User: The target is a chorismate--pyruvate lyase family enzyme from Methanopyri.

Target sequence: MEVPLLEVLLYTDGSVTRILERFFEEVTIDPLETRKLKVEGREARLLGVPDGDTVYVRRVVIKVDGRPAILATSLARPDNLPGRLRRLVLQSRKPLGKMIEELRLETRREILRVEEARPSPEDEEILDVSVPKIPWREYLVYHRRTPMLLIRERFNPEVLGREG

Starting minibinder: MTKKERKELLRKTFKKVHKEVKEFTNKYLKQGFTEEEVKKEFIKRYPKYAKLDPKFFKDLIEIVFLIIEIIFRLS

Folding the sequences together gives this model.
Amino acid sequence: MEVPLLEVLLYTDGSVTRILERFFEEVTIDPLETRKLKVEGREARLLGVPDGDTVYVRRVVIKVDGRPAILATSLARPDNLPGRLRRLVLQSRKPLGKMIEELRLETRREILRVEEARPSPEDEEILDVSVPKIPWREYLVYHRRTPMLLIRERFNPEVLGREG
Amino acid sequence: MTKKERKELLRKTFKKVHKEVKEFTNKYLKQGFTEEEVKKEFIKRYPKYAKLDPKFFKDLIEIVFLIIEIIFRLS
Repeated sequence: MEVPLLEVLLYTDGSVTRILERFFEEVTIDPLETRKLKVEGREARLLGVPDGDTVYVRRVVIKVDGRPAILATSLARPDNLPGRLRRLVLQSRKPLGKMIEELRLETRREILRVEEARPSPEDEEILDVSVPKIPWREYLVYHRRTPMLLIRERFNPEVLGREG
Repeated sequence: MTKKERKELLRKTFKKVHKEVKEFTNKYLKQGFTEEEVKKEFIKRYPKYAKLDPKFFKDLIEIVFLIIEIIFRLS
């Protein structure tokens, strides 16, 4: 899929929200879910925690000019979240990227996967999409050379490809 | 220019410029130009947008730089 905005969003190692703010009048975050999750296997290895360890899960919808654009899921390793960021992850409507900037954390992002997939039922409901495939990506955020967040973003090409 | 007008113009302009930026960057990357050198050359190519609206130009250049950065990182 050769959609210019989506290409930048999928491959940036910077803030998706900051890019969206340049293109759209309003970018908002709607919280969907915050809970604890016991991780195993690949997710545990990526976060550098033992199988069965507990992480925080945060799910949000990023909307642009009122339209659902990105379904984002974050797995946060609690022992590498500064206390203030931990509270914000659990309670805040702010984008994680903006919270990291406001706290002046030195972080590095590593893109792990950029793929296309058939929309799940949740993608169809939350993003209001009816396309055969949507792009998605997965990346790690490191703080002090240790994983802090594993993030998955599922993109709405109808919103981000058509520009309204 | 209003904020709405800038955002709409940026989206339209980016679609046009995106292909040109990719082609230009790949060409000069193959010739051994650095990321910094390519960014400097691109600023010189679009003086008409600088005259249109300073906020629009700033946003356009920053997005162009993101494309250049991505291409160099993935090369």

No binder here has been made or tested, so all structures and binding effects are predictions.

Would you expect the binder changes Lys3→Ala and Leu66→Tyr to destabilise the complex?

Expert: Yes, the complex is predicted to be less stable. Lys3, in binder helix 1, rests against target Glu25 and hydrogen-bonds to its backbone, whereas alanine hardly reaches it. In helix 4, Tyr66 meets target Val8 and Ile19 as leucine does, but may be too bulky or polar for that greasy patch. Either change could be responsible, and the starting design remains the reference.

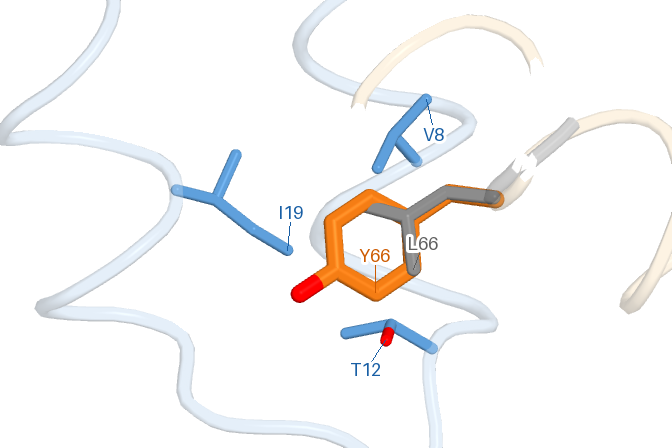
Leu66→Tyr beside target Val8, Thr12 and Ile19, with the old side chain gray, the new one orange and target residues blue. Each close-up shows one of several predicted models, with close polar atoms joined by dashes; the text goes by what most predictions agree on, which may be fewer bonds.

User: Does the variant with Leu10→Val, Arg11→Gln, Leu66→Pro and Ile67→Lys lose affinity?

Expert: Yes, predicted affinity falls sharply. In the reference, binder Leu10 lies against target Arg22 and Phe23, and binder Arg11 hydrogen-bonds to the Phe23 backbone. The variant cannot be placed reliably, so its contacts are unknown. Proline may distort helix 4 and lysine may bring charge near target Val8, but neither is tried alone. The reference stands.

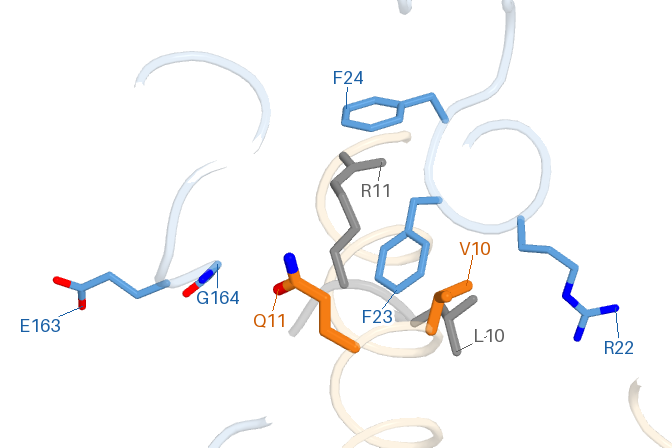
Arg11→Gln and Leu10→Val near target Arg22, Phe23, Phe24 and Glu163.

User: Do Phe14→Tyr and His18→Met weaken binding?

Expert: Yes, modelled binding is much weaker, so both are dropped. Phe14 in helix 1 nestles among target Pro4, Val8 and Phe23, while binder His18 hydrogen-bonds to target Glu7. No dependable bound arrangement emerges for the variant. Burying tyrosine's hydroxyl among nonpolar groups could be costly, though the methionine may also contribute.

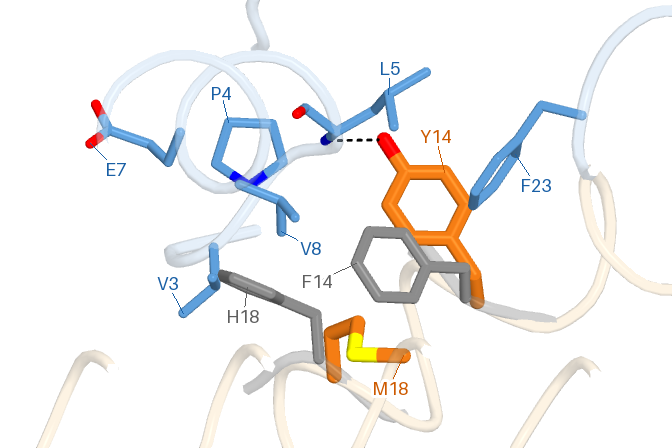
Phe14→Tyr and His18→Met with target Pro4, Glu7, Val8 and Phe23.

User: Up, down or flat: how do Lys15→Glu and His18→Phe affect binding?

Expert: Up, by prediction, and this variant becomes the reference. Phe18 in helix 1 gives up histidine's hydrogen bond but lies against target Pro4, Glu7 and Val8, and binder Phe14 now reaches target Leu5. Binder Glu15 keeps target Pro4 but loses Glu163, and binder Lys22 loses its salt bridge to target Glu7. Broader nonpolar contact plausibly outweighs these losses, although the credit belongs to the pair.

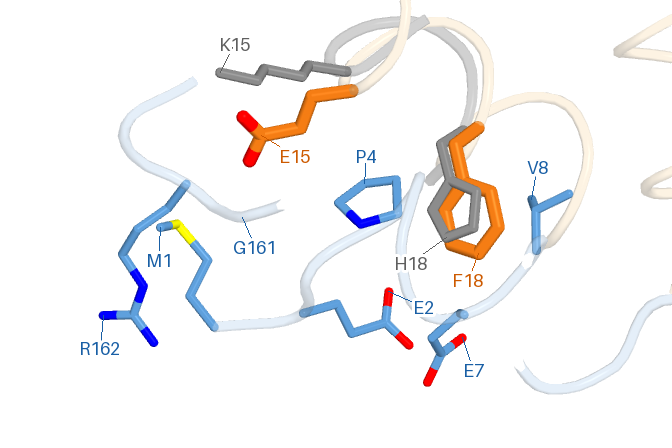
His18→Phe and Lys15→Glu near target Glu2, Pro4, Glu7 and Val8.

User: Does Lys4→Tyr strengthen or weaken the complex?

Expert: It weakens the predicted complex and is not kept. Either side chain, near the start of helix 1, touches target Glu25, but tyrosine lacks the positive charge that probably suits this acidic neighbour. Binder Lys7 also stops packing against target Arg22.

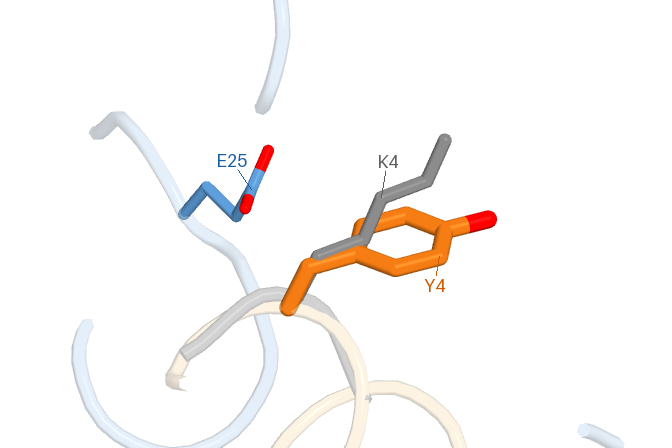
Lys4→Tyr beside target Glu25.

User: Does combining Lys4→Asn, Phe14→Trp, Lys22→His and Glu62→Gln enhance binding?

Expert: No, it greatly reduces expected binding, and the reference is unchanged. Binder Lys22 and Glu62 normally form salt bridges with target Glu2 and Arg22, respectively, which their replacements are poorly suited to maintain. Tryptophan might also crowd the site around target Pro4 and Phe23. Without a trustworthy structure for this complex, these remain guesses.

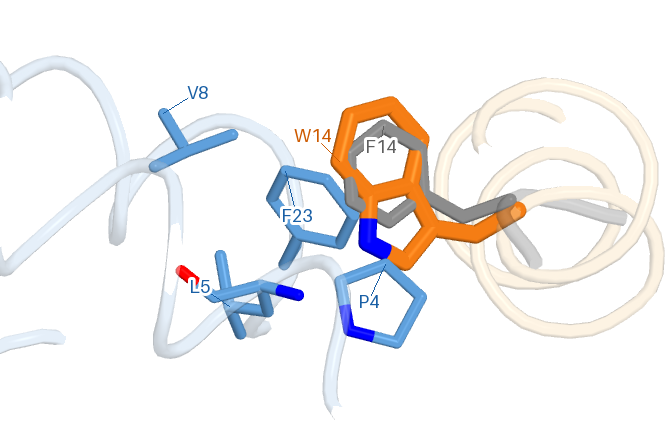
Phe14→Trp among target Pro4, Leu5, Val8 and Phe23.

User: Would you expect Leu66→Ile to destabilise the complex?

Expert: No, the complex is predicted to be more stable, so Ile66 joins the reference. This helix 4 position loses target Val8 but keeps Ile19, which binder Ile63 now also touches. Isoleucine branches closer to the backbone than leucine and may let the helix settle more snugly there.

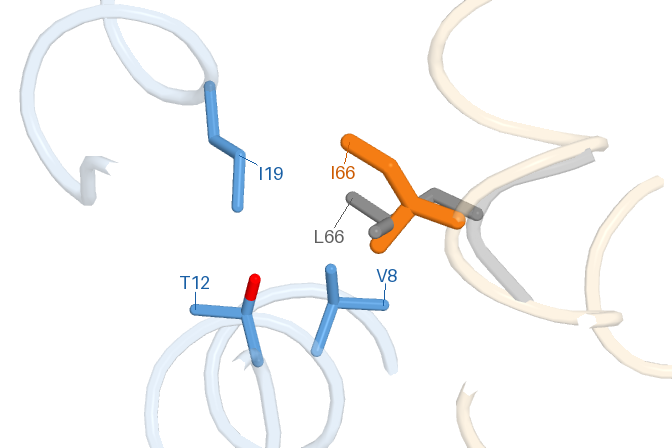
Leu66→Ile with target Val8, Thr12 and Ile19.

User: Does the variant with Glu15→Pro, Phe24→Glu, Glu35→Lys and Ile67→Trp lose affinity?

Expert: No, it gains predicted affinity, and all four changes carry forward. In helix 4, Ile67 only grazes target Val8, whereas tryptophan's broad ring lies against Glu7 and Val8. Binder Pro15 retains contact with target Pro4, binder positions 24 and 35 make no lasting target contact, and binder Phe14 loses target Leu5. Tryptophan is a plausible source of the gain, but this round does not isolate it.

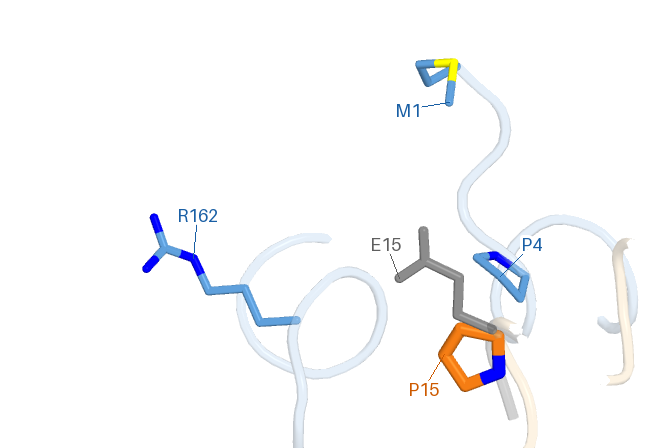
Glu15→Pro near target Met1, Pro4 and Arg162.

User: Does Ile70→His weaken binding?

Expert: Yes, computed binding weakens, so isoleucine stays. Ile70 in helix 4 spans target Val8, Tyr11 and Thr12, while histidine keeps only Tyr11, suggesting that a flat, polar ring fills this space poorly. Helix 1 contacts shift too: binder Lys3 lets go of target Glu25, and binder Glu8 brings a like charge close to it.

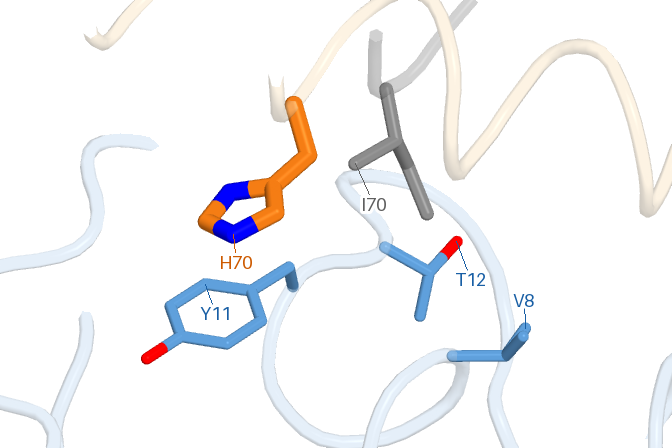
Ile70→His beside target Val8, Tyr11 and Thr12.

User: Up, down or flat for Lys3→Asn, Lys4→Ser, Lys7→Leu and Phe14→His together?

Expert: Far down, in the prediction, and none is retained. The reference's three lysines gather around target Glu25, with binder Lys7 also hydrogen-bonding to the backbone of target Glu21 and Arg22. The variant's placement is too uncertain to read contacts from. Removing those charges while making position 14 more polar may undermine both kinds of attachment along helix 1.

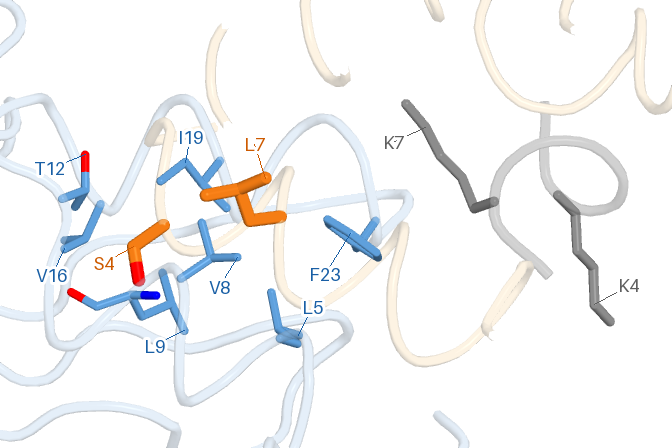
Lys7→Leu and Lys4→Ser, with the variant overlaid on the earlier design's pose and target residues including Val8, Ile19 and Phe23 drawn.

User: Does Phe18→Tyr strengthen or weaken the complex?

Expert: Neither, as predicted binding is about the same. Binder Tyr18 gains a hydrogen bond to target Glu7 and still touches Pro4, but loses Glu2 and Val8. The salt bridge from binder Glu62 to target Arg22 also disappears. Gains and losses may cancel, and the reference keeps Phe18.

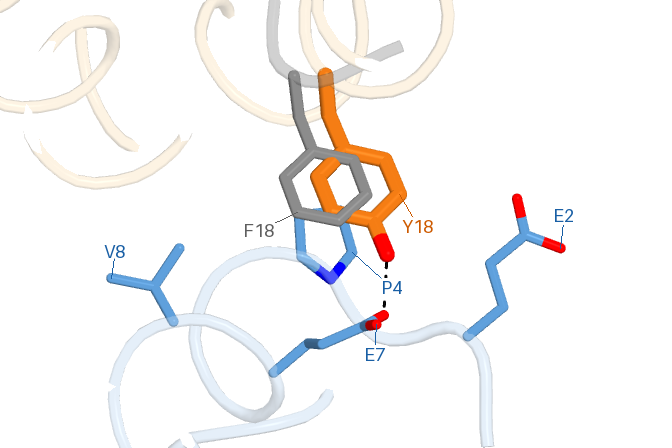
Phe18→Tyr with target Glu2, Pro4, Glu7 and Val8.

User: Does the variant with Lys3→Arg, Leu10→Phe, Lys19→Arg and Ile63→Tyr enhance binding?

Expert: No, expected binding drops steeply, leaving the reference in place. Binder Leu10 and Ile63 both press against target Arg22 and Phe23, while binder Lys19 has no persistent target partner. Larger rings at 10 and 63 could overcrowd that shared site, but there is no reliable model of the complex to confirm it.

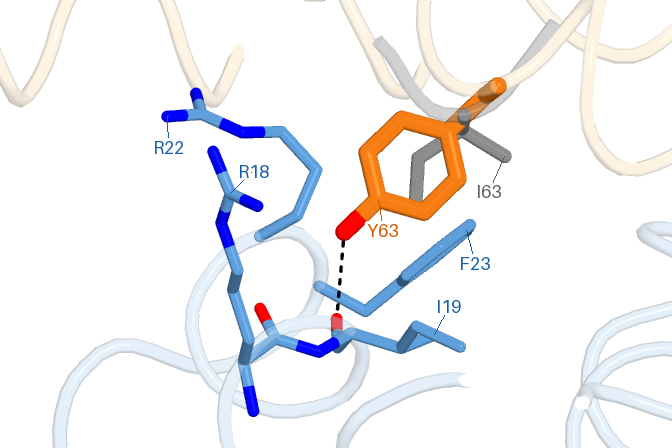
Ile63→Tyr near target Arg18, Ile19, Arg22 and Phe23.

User: Would you expect Ile63→Trp alone to destabilise the complex?

Expert: Yes, severe destabilisation is predicted, so Ile63 stays. Tryptophan keeps this helix 4 position's contacts with target Ile19, Arg22 and Phe23, and adds Leu5 and Val8. However, binder Lys3 loses target Glu25, and binder Lys7 moves a backbone hydrogen bond from target Arg22 to Phe24. The large ring may push the interface out of register, so touching more residues need not mean a better fit.

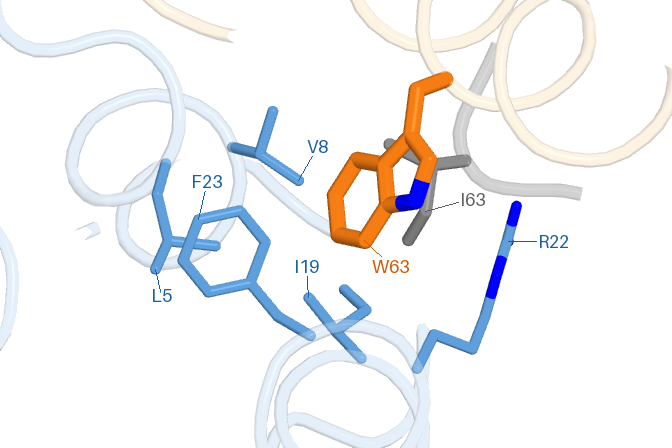
Ile63→Trp among target Leu5, Val8, Ile19, Arg22 and Phe23.

User: Does the variant with Arg11→Leu and Lys22→Asn lose affinity?

Expert: Yes, modelled affinity falls, and the pair is set aside. Binder Leu11 still touches target Phe23 and Phe24, but its side chain cannot supply arginine's hydrogen bond to the Phe23 backbone. Binder Asn22 scarcely reaches target Glu2, losing the salt bridge. Either missing polar link on helix 1 could account for the decline.

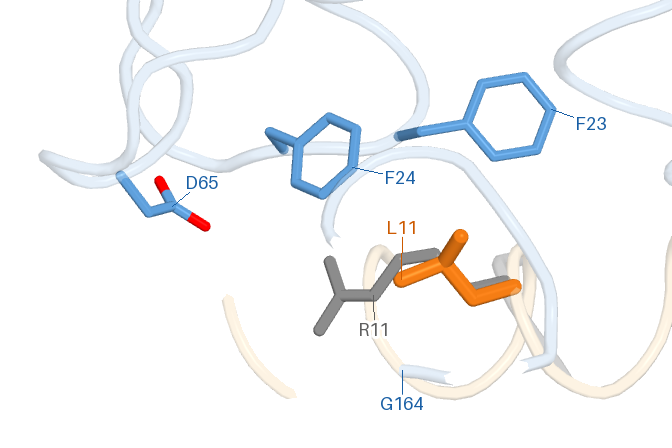
Arg11→Leu beside target Phe23, Phe24, Asp65 and Gly164.

User: Do Lys3→Asn, Asp59→Leu, Ile63→Val and Ile70→Phe weaken binding?

Expert: Yes, by a wide predicted margin, so the reference holds. Binder Asn3 no longer engages target Glu25, and binder Leu59 touches target Arg22 without aspartate's salt bridge. Further along helix 4, Val63 loses target Ile19, and Phe70 loses target Val8 and Thr12. Binder Leu74 also parts from target Tyr11. These losses probably add up, though their shares cannot be separated.

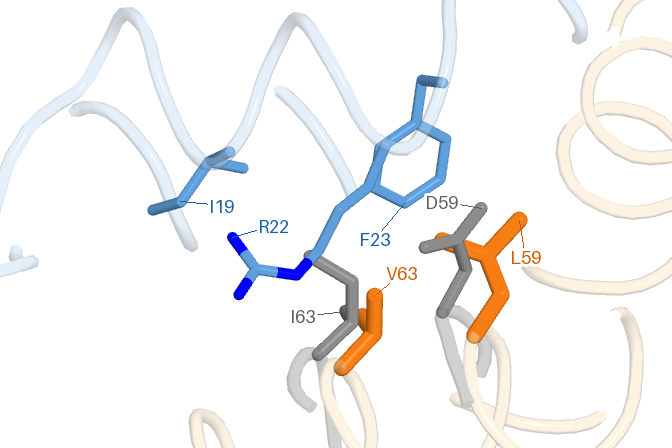
Ile63→Val and Asp59→Leu with target Ile19, Arg22 and Phe23.

User: Up, down or flat: how does Leu74→Trp affect binding?

Expert: Flat, by prediction, and the reference keeps leucine. Both side chains, at the end of helix 4, lean on target Tyr11. The larger ring finds no new partner, which may explain why it adds nothing.

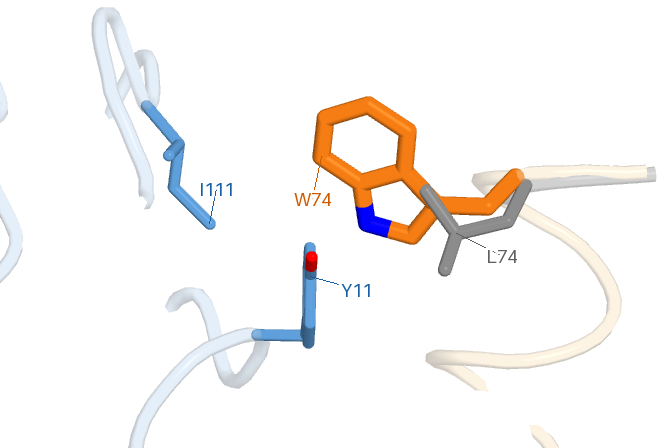
Leu74→Trp near target Tyr11 and Ile111.

User: Which design is best overall, and what does this target want from a binder?

Expert: The design from round eight is best, with predicted binding far better than at the start. It carries Lys15→Pro (by way of glutamate), His18→Phe, Phe24→Glu, Glu35→Lys, Leu66→Ile and Ile67→Trp.

Final minibinder: MTKKERKELLRKTFPKVFKEVKEETNKYLKQGFTKEEVKKEFIKRYPKYAKLDPKFFKDLIEIVFIWIEIIFRLS

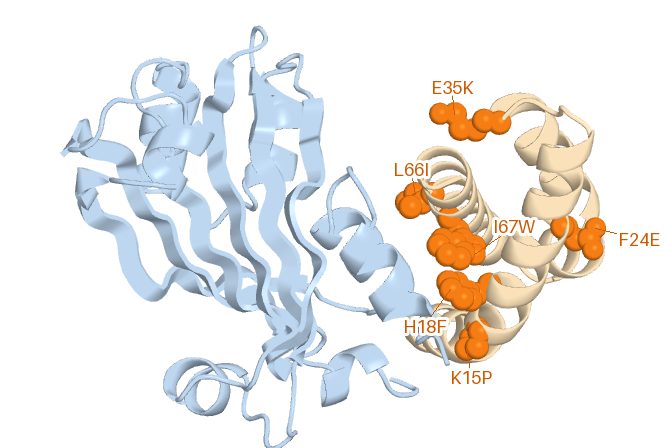
The whole final complex, with the target pale blue, the binder pale orange and side chains that differ from the start as orange spheres.

The predictions favor a closely fitted nonpolar face on binder helices 1 and 4, covering target Pro4, Val8, Tyr11, Ile19 and Phe23. On the binder, that means phenylalanine at 14, phenylalanine or tyrosine at 18, leucine at 10, and isoleucine at 63, 66 and 70. Trp67 and Pro15 fit this face too, though they are supported only as part of a group, and position 74 accepts leucine or tryptophan.

Around that face, they favor complementary charges and hydrogen bonds. Binder Lys3, Lys4 and Lys7 meet target Glu25 and the nearby backbone, binder Arg11 reaches the backbone of target Phe23, and binder Lys22 pairs with target Glu2. Binder Asp59 and Glu62 pair with target Arg22, while binder Arg73, never varied, pairs with target Asp13.

They argue most directly against tryptophan at 63, histidine at 70 and tyrosine at 4, each tried alone. Combined changes also caution against replacing Phe14, putting proline at 66 or stripping the charged rim.